Nanobody mutations against a bacterial helical surface

The binder covers a mostly helical patch, edged by loops bearing aromatic side chains, on a bacterial large polyvalent protein-associated domain-containing protein. The target sequence may represent just one domain of it.

Target sequence: MGIEEILQRDSKYKYMLLGRMQSDCEYYLGFGNRNQSRLWAGNEEKQIEYMKQLYNSFDEDEKPQWLSMSQILDYARQMIPSAE

Starting nanobody: QLQLQESGPGLVKPSETLSLTCTVSGGSSSFFGYYWGWIRQPPGKGLEWIGHILFGGFTYYNPSLENRVTISVDTSKNQFSLKLSSVTAADTAVYYCARQRLGIALKNFTENAYRGQGTLVTVSS

A model of the two together, with the target as the first chain:
């Protein structure tokens, strides 16, 4: 399923996917030993890009209370070696 | 006033399946925004993360246990469960159900999650 199709889904689906993608990042950086096969998007760069687009698809008053853009950028710094 | 209550058999025979249920009451009623998981502590040892489940059914398991663990949720009963198959004496431990907010690093789950009181499960012939 591509990002354009995902962004047109209902809010409940998008919250669930964003929460799953966050948990994928946490697993990747911890017990998952940086194994990209568990990332929903298939690789580090796509994972971060999709999370940004999902997060930004919510109006400000609808953004999840459990995730911020700053946290997504922190995942990017830890997951993508060229980010300095 | 969140309460997490473990329930299930305290004695399980080797090679069988350990099955525990956690009943969630009080506090926030929302399953959204949280990891719902299981931790265990073998006698004289440290806490070990078993795994957790998110709303929507997504599961993450400790790789050392992954082939034997199933965690599931029943939102209609405010419950989530653990099944650990093919148990041995090494699986004897105090088992805790636990909740942690999303966004907190998973490696800190055993230290930071809100835990129930725990239930001892002994694996013995």

Nothing here is measured experimentally; all structures and binding effects are computed predictions. Numbering runs sequentially along each chain, not by an antibody scheme, and residues are the binder's unless marked as the target's. Each mutant is made from and compared with the reference, the best design so far.

1. Problem: Are G33Y and Y60R likely to hurt the interaction? Solution: Yes, they are predicted to hurt it, so the starting design stays the reference. Gly33 in CDR1 only grazes target Trp66, but Tyr60 in CDR2 lies against target Ser23, Asp24 and Tyr27 and hydrogen-bonds to target Asp24 and the Arg20 backbone. The mutant cannot be placed reliably. Arginine may fit poorly where a flat ring sat, though either mutation could be responsible.

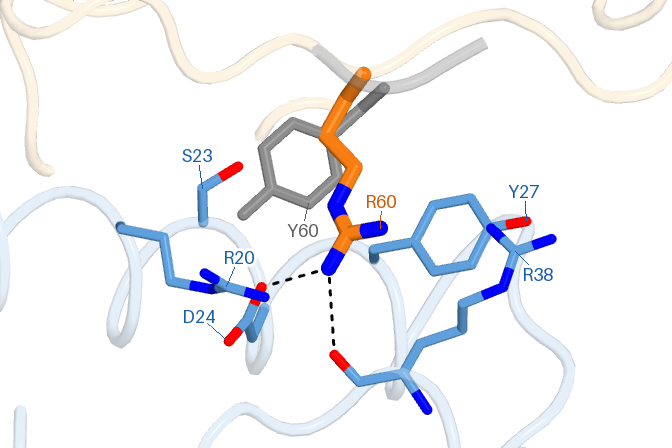
Y60R is shown near target Arg20, Asp24 and Tyr27, with the old side chain gray, the new one orange and target residues blue. Only one of the repeated predictions is pictured each time, with dashes for its possible hydrogen bonds; the text counts only contacts that most of the models share.

2. Problem: Hypothetically, would Y61F and G103S make binding worse or better? Solution: Worse, by prediction, and both are dropped. Position 61 in CDR2 skims target Tyr27 with or without its hydroxyl. In CDR3, Ser103 turns glycine's faint contacts into packing on target Trp66 and a backbone hydrogen bond to target Gln71, while the Leu102 backbone gains a bond to target Gln22. These gains do not explain the decline.

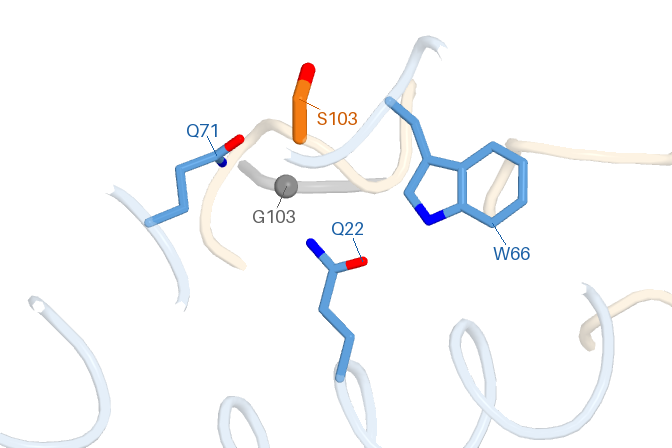
G103S is shown with target Gln22, Trp66 and Gln71.

3. Problem: Do G33F and Y61F improve or worsen binding? Solution: Neither; the pair looks neutral in the model and is not kept. Phe33 rests against target Trp66, which glycine hardly reached, and position 61 goes from brushing target Tyr27 to making a backbone hydrogen bond with it. Closer contact brings no evident advantage here.

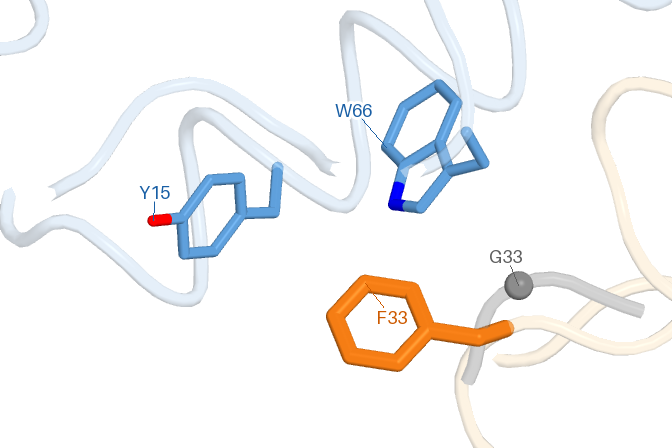
G33F is shown beside target Tyr15 and Trp66.

4. Problem: Could you tell me whether F58D and L102D hurt the interaction? Solution: Yes, they are predicted to hurt it badly, and the reference stands. Phe58 in CDR2 leans on target Arg20, and Leu102 on target Trp66, whereas the mutant has no dependable binding pose. Aspartate might seem a natural partner for arginine, but short, charged side chains probably cannot replace this nonpolar packing.

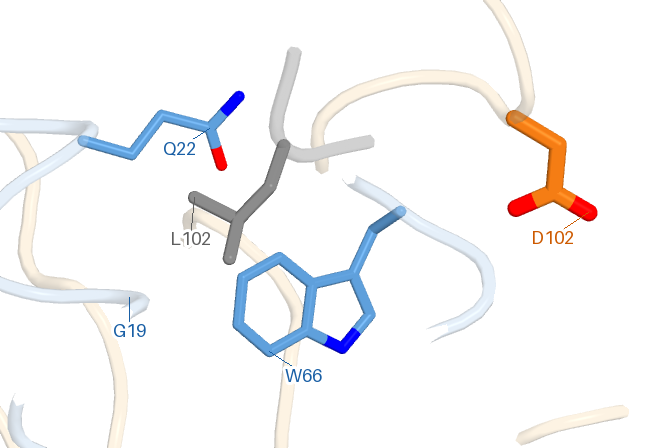
L102D is laid onto the reference pose beside target Gly19, Gln22 and Trp66.

5. Problem: Would Y60H and Y61F make this binder worse or better? Solution: Better, by prediction, and this mutant becomes the reference. His60 keeps tyrosine's packing against target Ser23, Asp24 and Tyr27, but hydrogen-bonds to target Ser23 in place of Arg20 and Asp24. Phe61 still only skims target Tyr27. Elsewhere, framework Glu66 gains a salt bridge with target Arg38, and Leu102 meets target Gly19. The smaller polar ring may let the binder settle more comfortably, though its effect is not isolated.

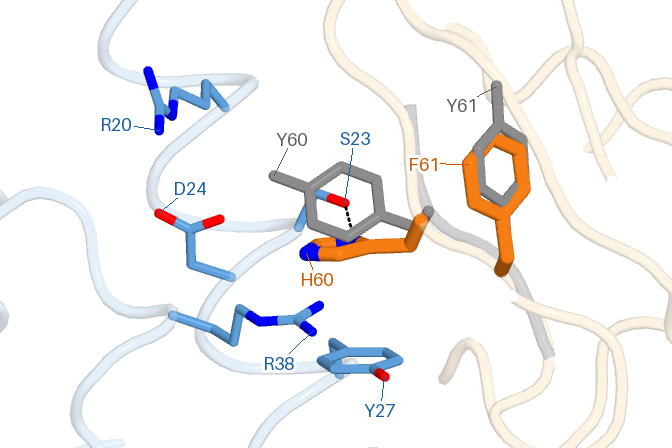
Y60H and Y61F are shown with target Ser23, Asp24, Tyr27 and Arg38.

6. Problem: Can you tell me whether L54Y and L106V improve or worsen binding? Solution: They greatly worsen predicted binding and are discarded. Leu54 in CDR2 sits against target Ser23, while Leu106 in CDR3 lies on target Glu26 and hydrogen-bonds to it through the backbone. No convincing pose emerges for the mutant. Tyrosine may crowd the helix, or the shorter, beta-branched valine may unsettle CDR3.

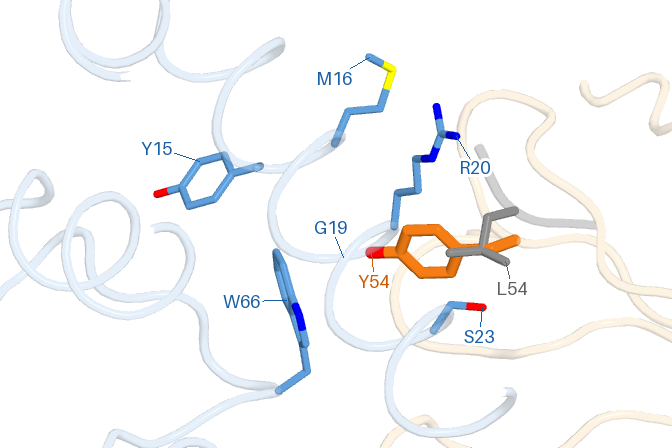
L54Y is shown among target Met16, Gly19, Arg20 and Ser23.

7. Problem: Are H52K and L54S likely to harm the interaction? Solution: Yes, severe harm is predicted, so neither is kept. In the reference, target Ser23 has a hydrogen bond with His52 of CDR2 and is covered by Leu54. The mutant's placement is uncertain. A flexible lysine and a small serine plausibly fail to reproduce that snug arrangement.

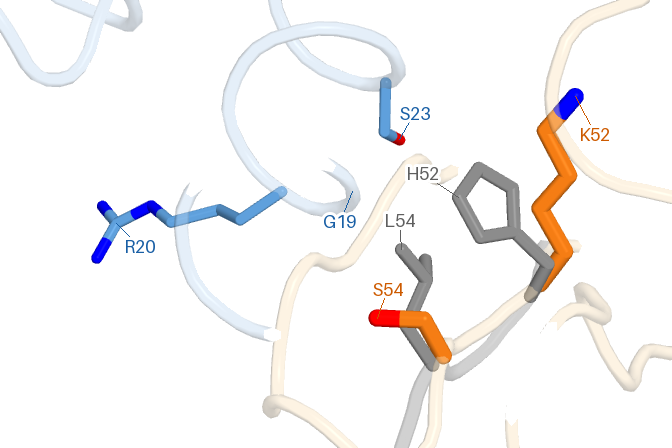
H52K and L54S are laid onto the reference pose near target Gly19, Arg20 and Ser23.

8. Problem: Hypothetically, would L102M and I104L make binding worse or better? Solution: Better, as computed, and both join the reference. Met102 retains leucine's contacts with target Gly19 and Trp66, and adds packing and a backbone hydrogen bond with target Gln22. Position 104 remains at the fringe of target Glu26. Unbranched methionine may follow this surface more closely, but the gain belongs to the pair.

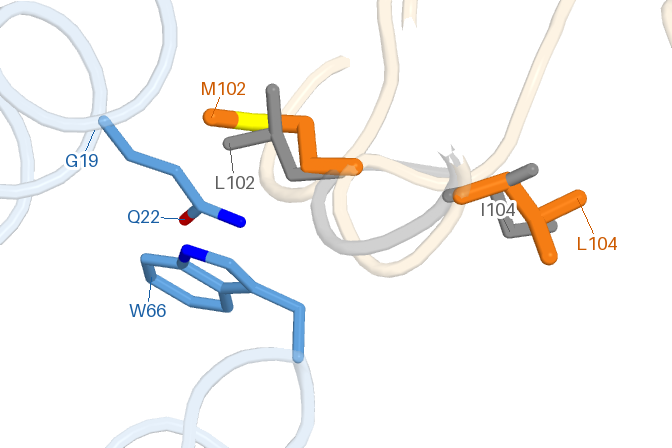
L102M and I104L are shown with target Gly19, Gln22 and Trp66.

9. Problem: Do L104G and K107R improve or worsen binding? Solution: They worsen it in the model and are dropped. Both CDR3 positions stay peripheral: 104 grazes target Glu26, and 107 goes from brushing target Gly30 and Phe31 to brushing only the latter. However, Met102 loses its backbone bond to target Gln22, perhaps because glycine loosens the loop.

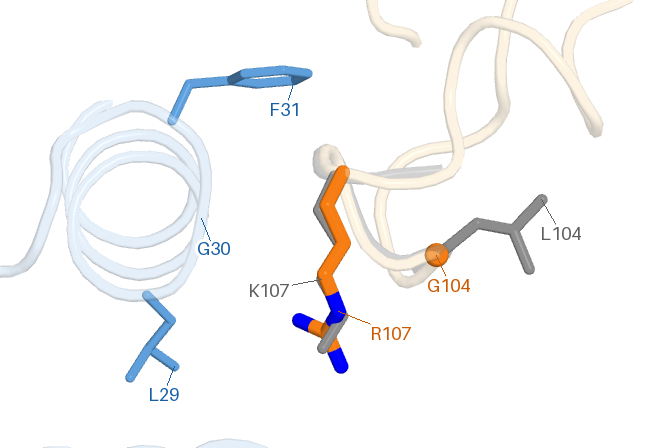
L104G and K107R are shown with target Leu29, Gly30 and Phe31.

10. Problem: Could you let me know whether H60S and F61V hurt the interaction? Solution: Yes, a large loss is predicted, and the reference holds. There, His60 now hydrogen-bonds to target Ser23 and Asp24 while packing against them and Tyr27, and the Phe61 backbone bonds to target Tyr27. Serine and valine manage only glancing contact, and Leu106 also loses its packing on target Tyr27. The smaller side chains probably leave this patch underfilled.

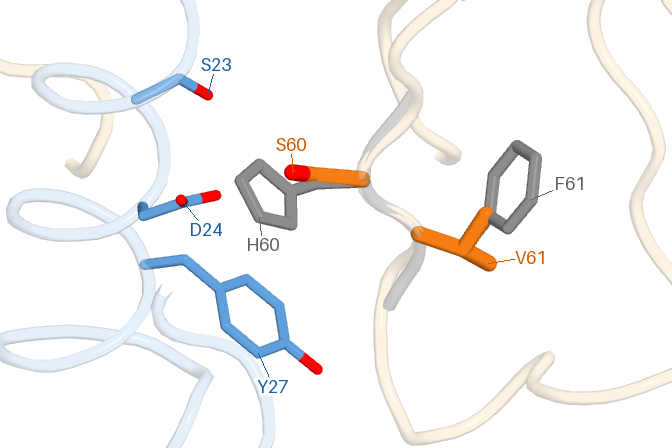
H60S and F61V are shown with target Ser23, Asp24 and Tyr27.

11. Problem: Would F32Y make this binder worse or better? Solution: Better, by prediction, and it enters the reference. Phe32 in CDR1 contacts target Tyr15 and Trp66; Tyr32 gives up the former but both packs against and hydrogen-bonds to the latter. Leu54 gains contact with target Gly19, framework Pro63 with target Tyr27, and the Gly103 backbone bonds to target Gln71, although Met102 loses its bond to target Gln22. The hydroxyl is the only chemical change, and it may help anchor the ring.

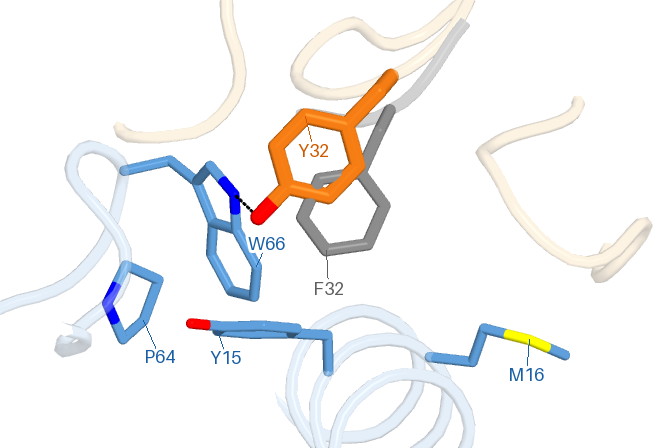
F32Y is shown with target Tyr15, Met16, Pro64 and Trp66.

12. Problem: Can you tell me whether A105P improves or worsens binding? Solution: Neither; it is predicted to be neutral, and alanine stays. Both residues hardly reach target Glu26 from this CDR3 position. Proline's rigidity seems tolerated, even though Pro63 slips away from target Tyr27.

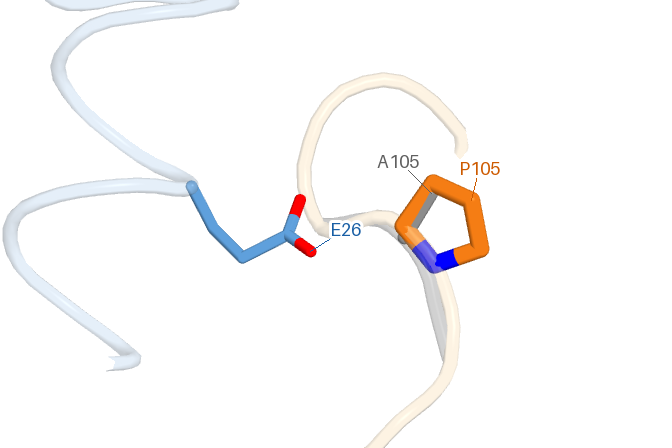
A105P is shown beside target Glu26.

13. Problem: Is H60N likely to hurt the interaction? Solution: Yes, it is expected to, so histidine stays. Asn60 keeps the hydrogen bond to target Ser23 and the packing on target Tyr27, and adds a bond to target Arg38. It loses the bond to target Asp24 and the packing on target Ser23 and Asp24, while Pro63 leaves target Tyr27. This suggests that a polar amide cannot replace the ring's broad contact.

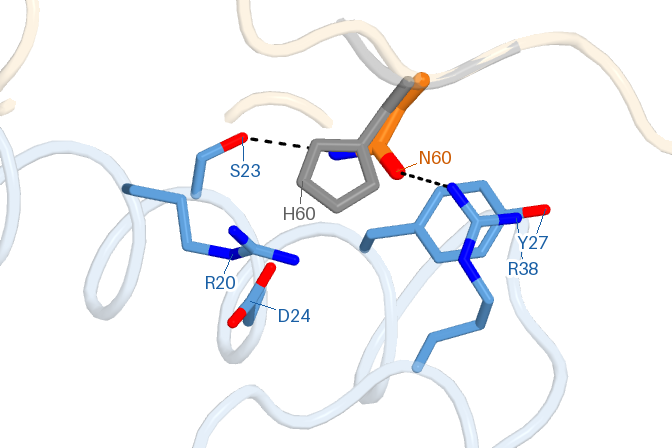
H60N is shown with target Ser23, Asp24, Tyr27 and Arg38.

14. Problem: Hypothetically, would H60Y and M102F make binding worse or better? Solution: Far worse, as computed, and both are rejected. Tyr60 hydrogen-bonds to target Asp24 and the Arg20 backbone but, unlike histidine, not to target Ser23, and its packing shifts from target Asp24 to Arg38. Phe102 touches target Gly19 and Trp66 as methionine does. Thr59 gains a backbone bond to target Arg38, yet Tyr32 loses hold of target Trp66, and His52 its bond to target Ser23. The bulkier rings may displace neighboring contacts.

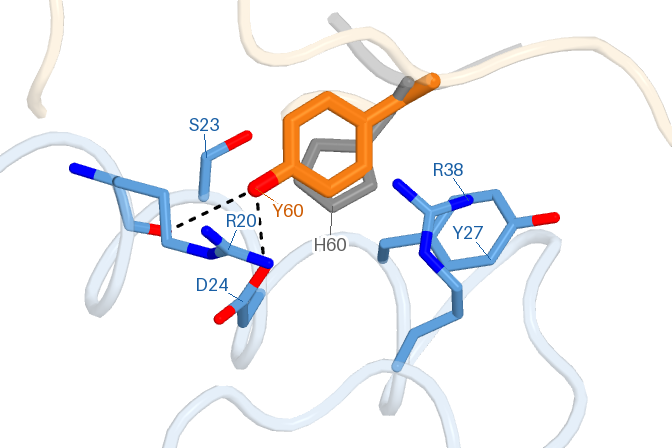
H60Y is shown with target Arg20, Ser23, Asp24, Tyr27 and Arg38.

15. Problem: Do Y32W and H60S improve or worsen binding? Solution: They sharply worsen predicted binding, leaving the reference unchanged. The mutations remove both the tyrosine that bonds to target Trp66 and the histidine that spans target Ser23, Asp24 and Tyr27, and no trustworthy pose results. Serine again appears too small, although tryptophan's bulk may contribute.

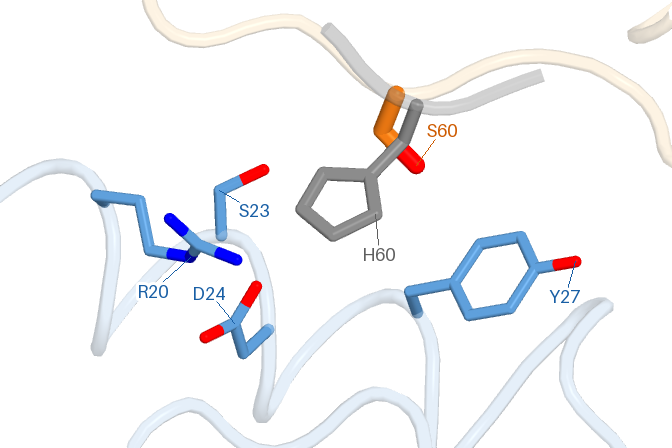
H60S is shown with target Arg20, Ser23, Asp24 and Tyr27.

16. Problem: Are G33N and L106F likely to hurt the interaction? Solution: Yes, heavily, according to the prediction, and neither is kept. Unlike glycine, Asn33 packs against and hydrogen-bonds to target Trp66, but Tyr32 loses those same contacts. Phe106 preserves leucine's packing on target Glu26 and Tyr27 without the backbone bond to Glu26. Leu54 gains contact with target Ser23, while Pro63 parts from target Tyr27. The new side chains seem to disrupt more than they supply.

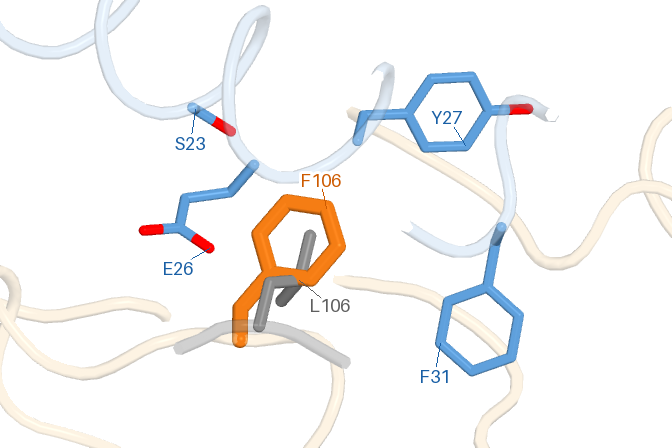
L106F is shown with target Ser23, Glu26, Tyr27 and Phe31.

The best design is mutant 11, which carries F32Y, Y60H, Y61F, L102M and I104L. Its interface is modelled with confidence, and it is predicted to bind far better than the starting nanobody.

Final sequence: QLQLQESGPGLVKPSETLSLTCTVSGGSSSFYGYYWGWIRQPPGKGLEWIGHILFGGFTHFNPSLENRVTISVDTSKNQFSLKLSSVTAADTAVYYCARQRMGLALKNFTENAYRGQGTLVTVSS

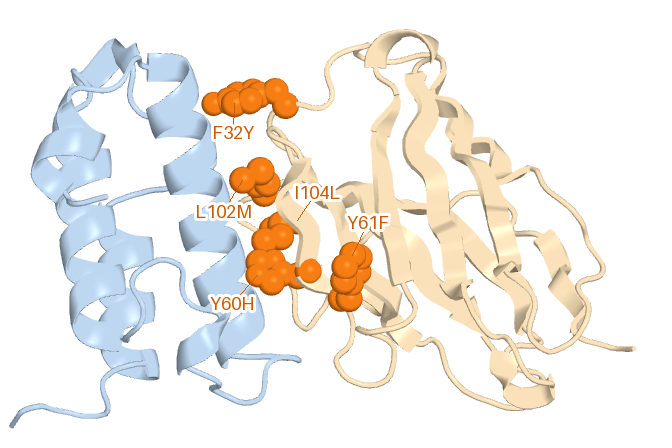
The final complex is shown with the target pale blue, the binder pale orange and side chains that differ from the start as orange spheres.

The predictions favor a compact polar ring over target Ser23, Asp24 and Tyr27, supplied by His60 and supported by His52 and the Phe61 backbone. Around target Trp66, they favor a hydrogen-bonding aromatic, Tyr32, and a flexible nonpolar chain, Met102, which arrives together with Leu104. Leu54, Phe55, Phe58 and Leu106 provide nonpolar packing along the helix, while framework Trp49 and Pro63 cover target Tyr27 and Phe31, and Glu66 pairs with target Arg38.

The predictions disfavor giving up the ring at 60. On the weaker evidence of paired mutations, they also disfavor aspartate at 58 and 102, phenylalanine at 102, and the tested replacements of His52, Leu54 and Leu106. Added contacts at Gly33 or Gly103 bring no predicted gain in these mutants, so a new contact is best judged by what happens to the whole interface.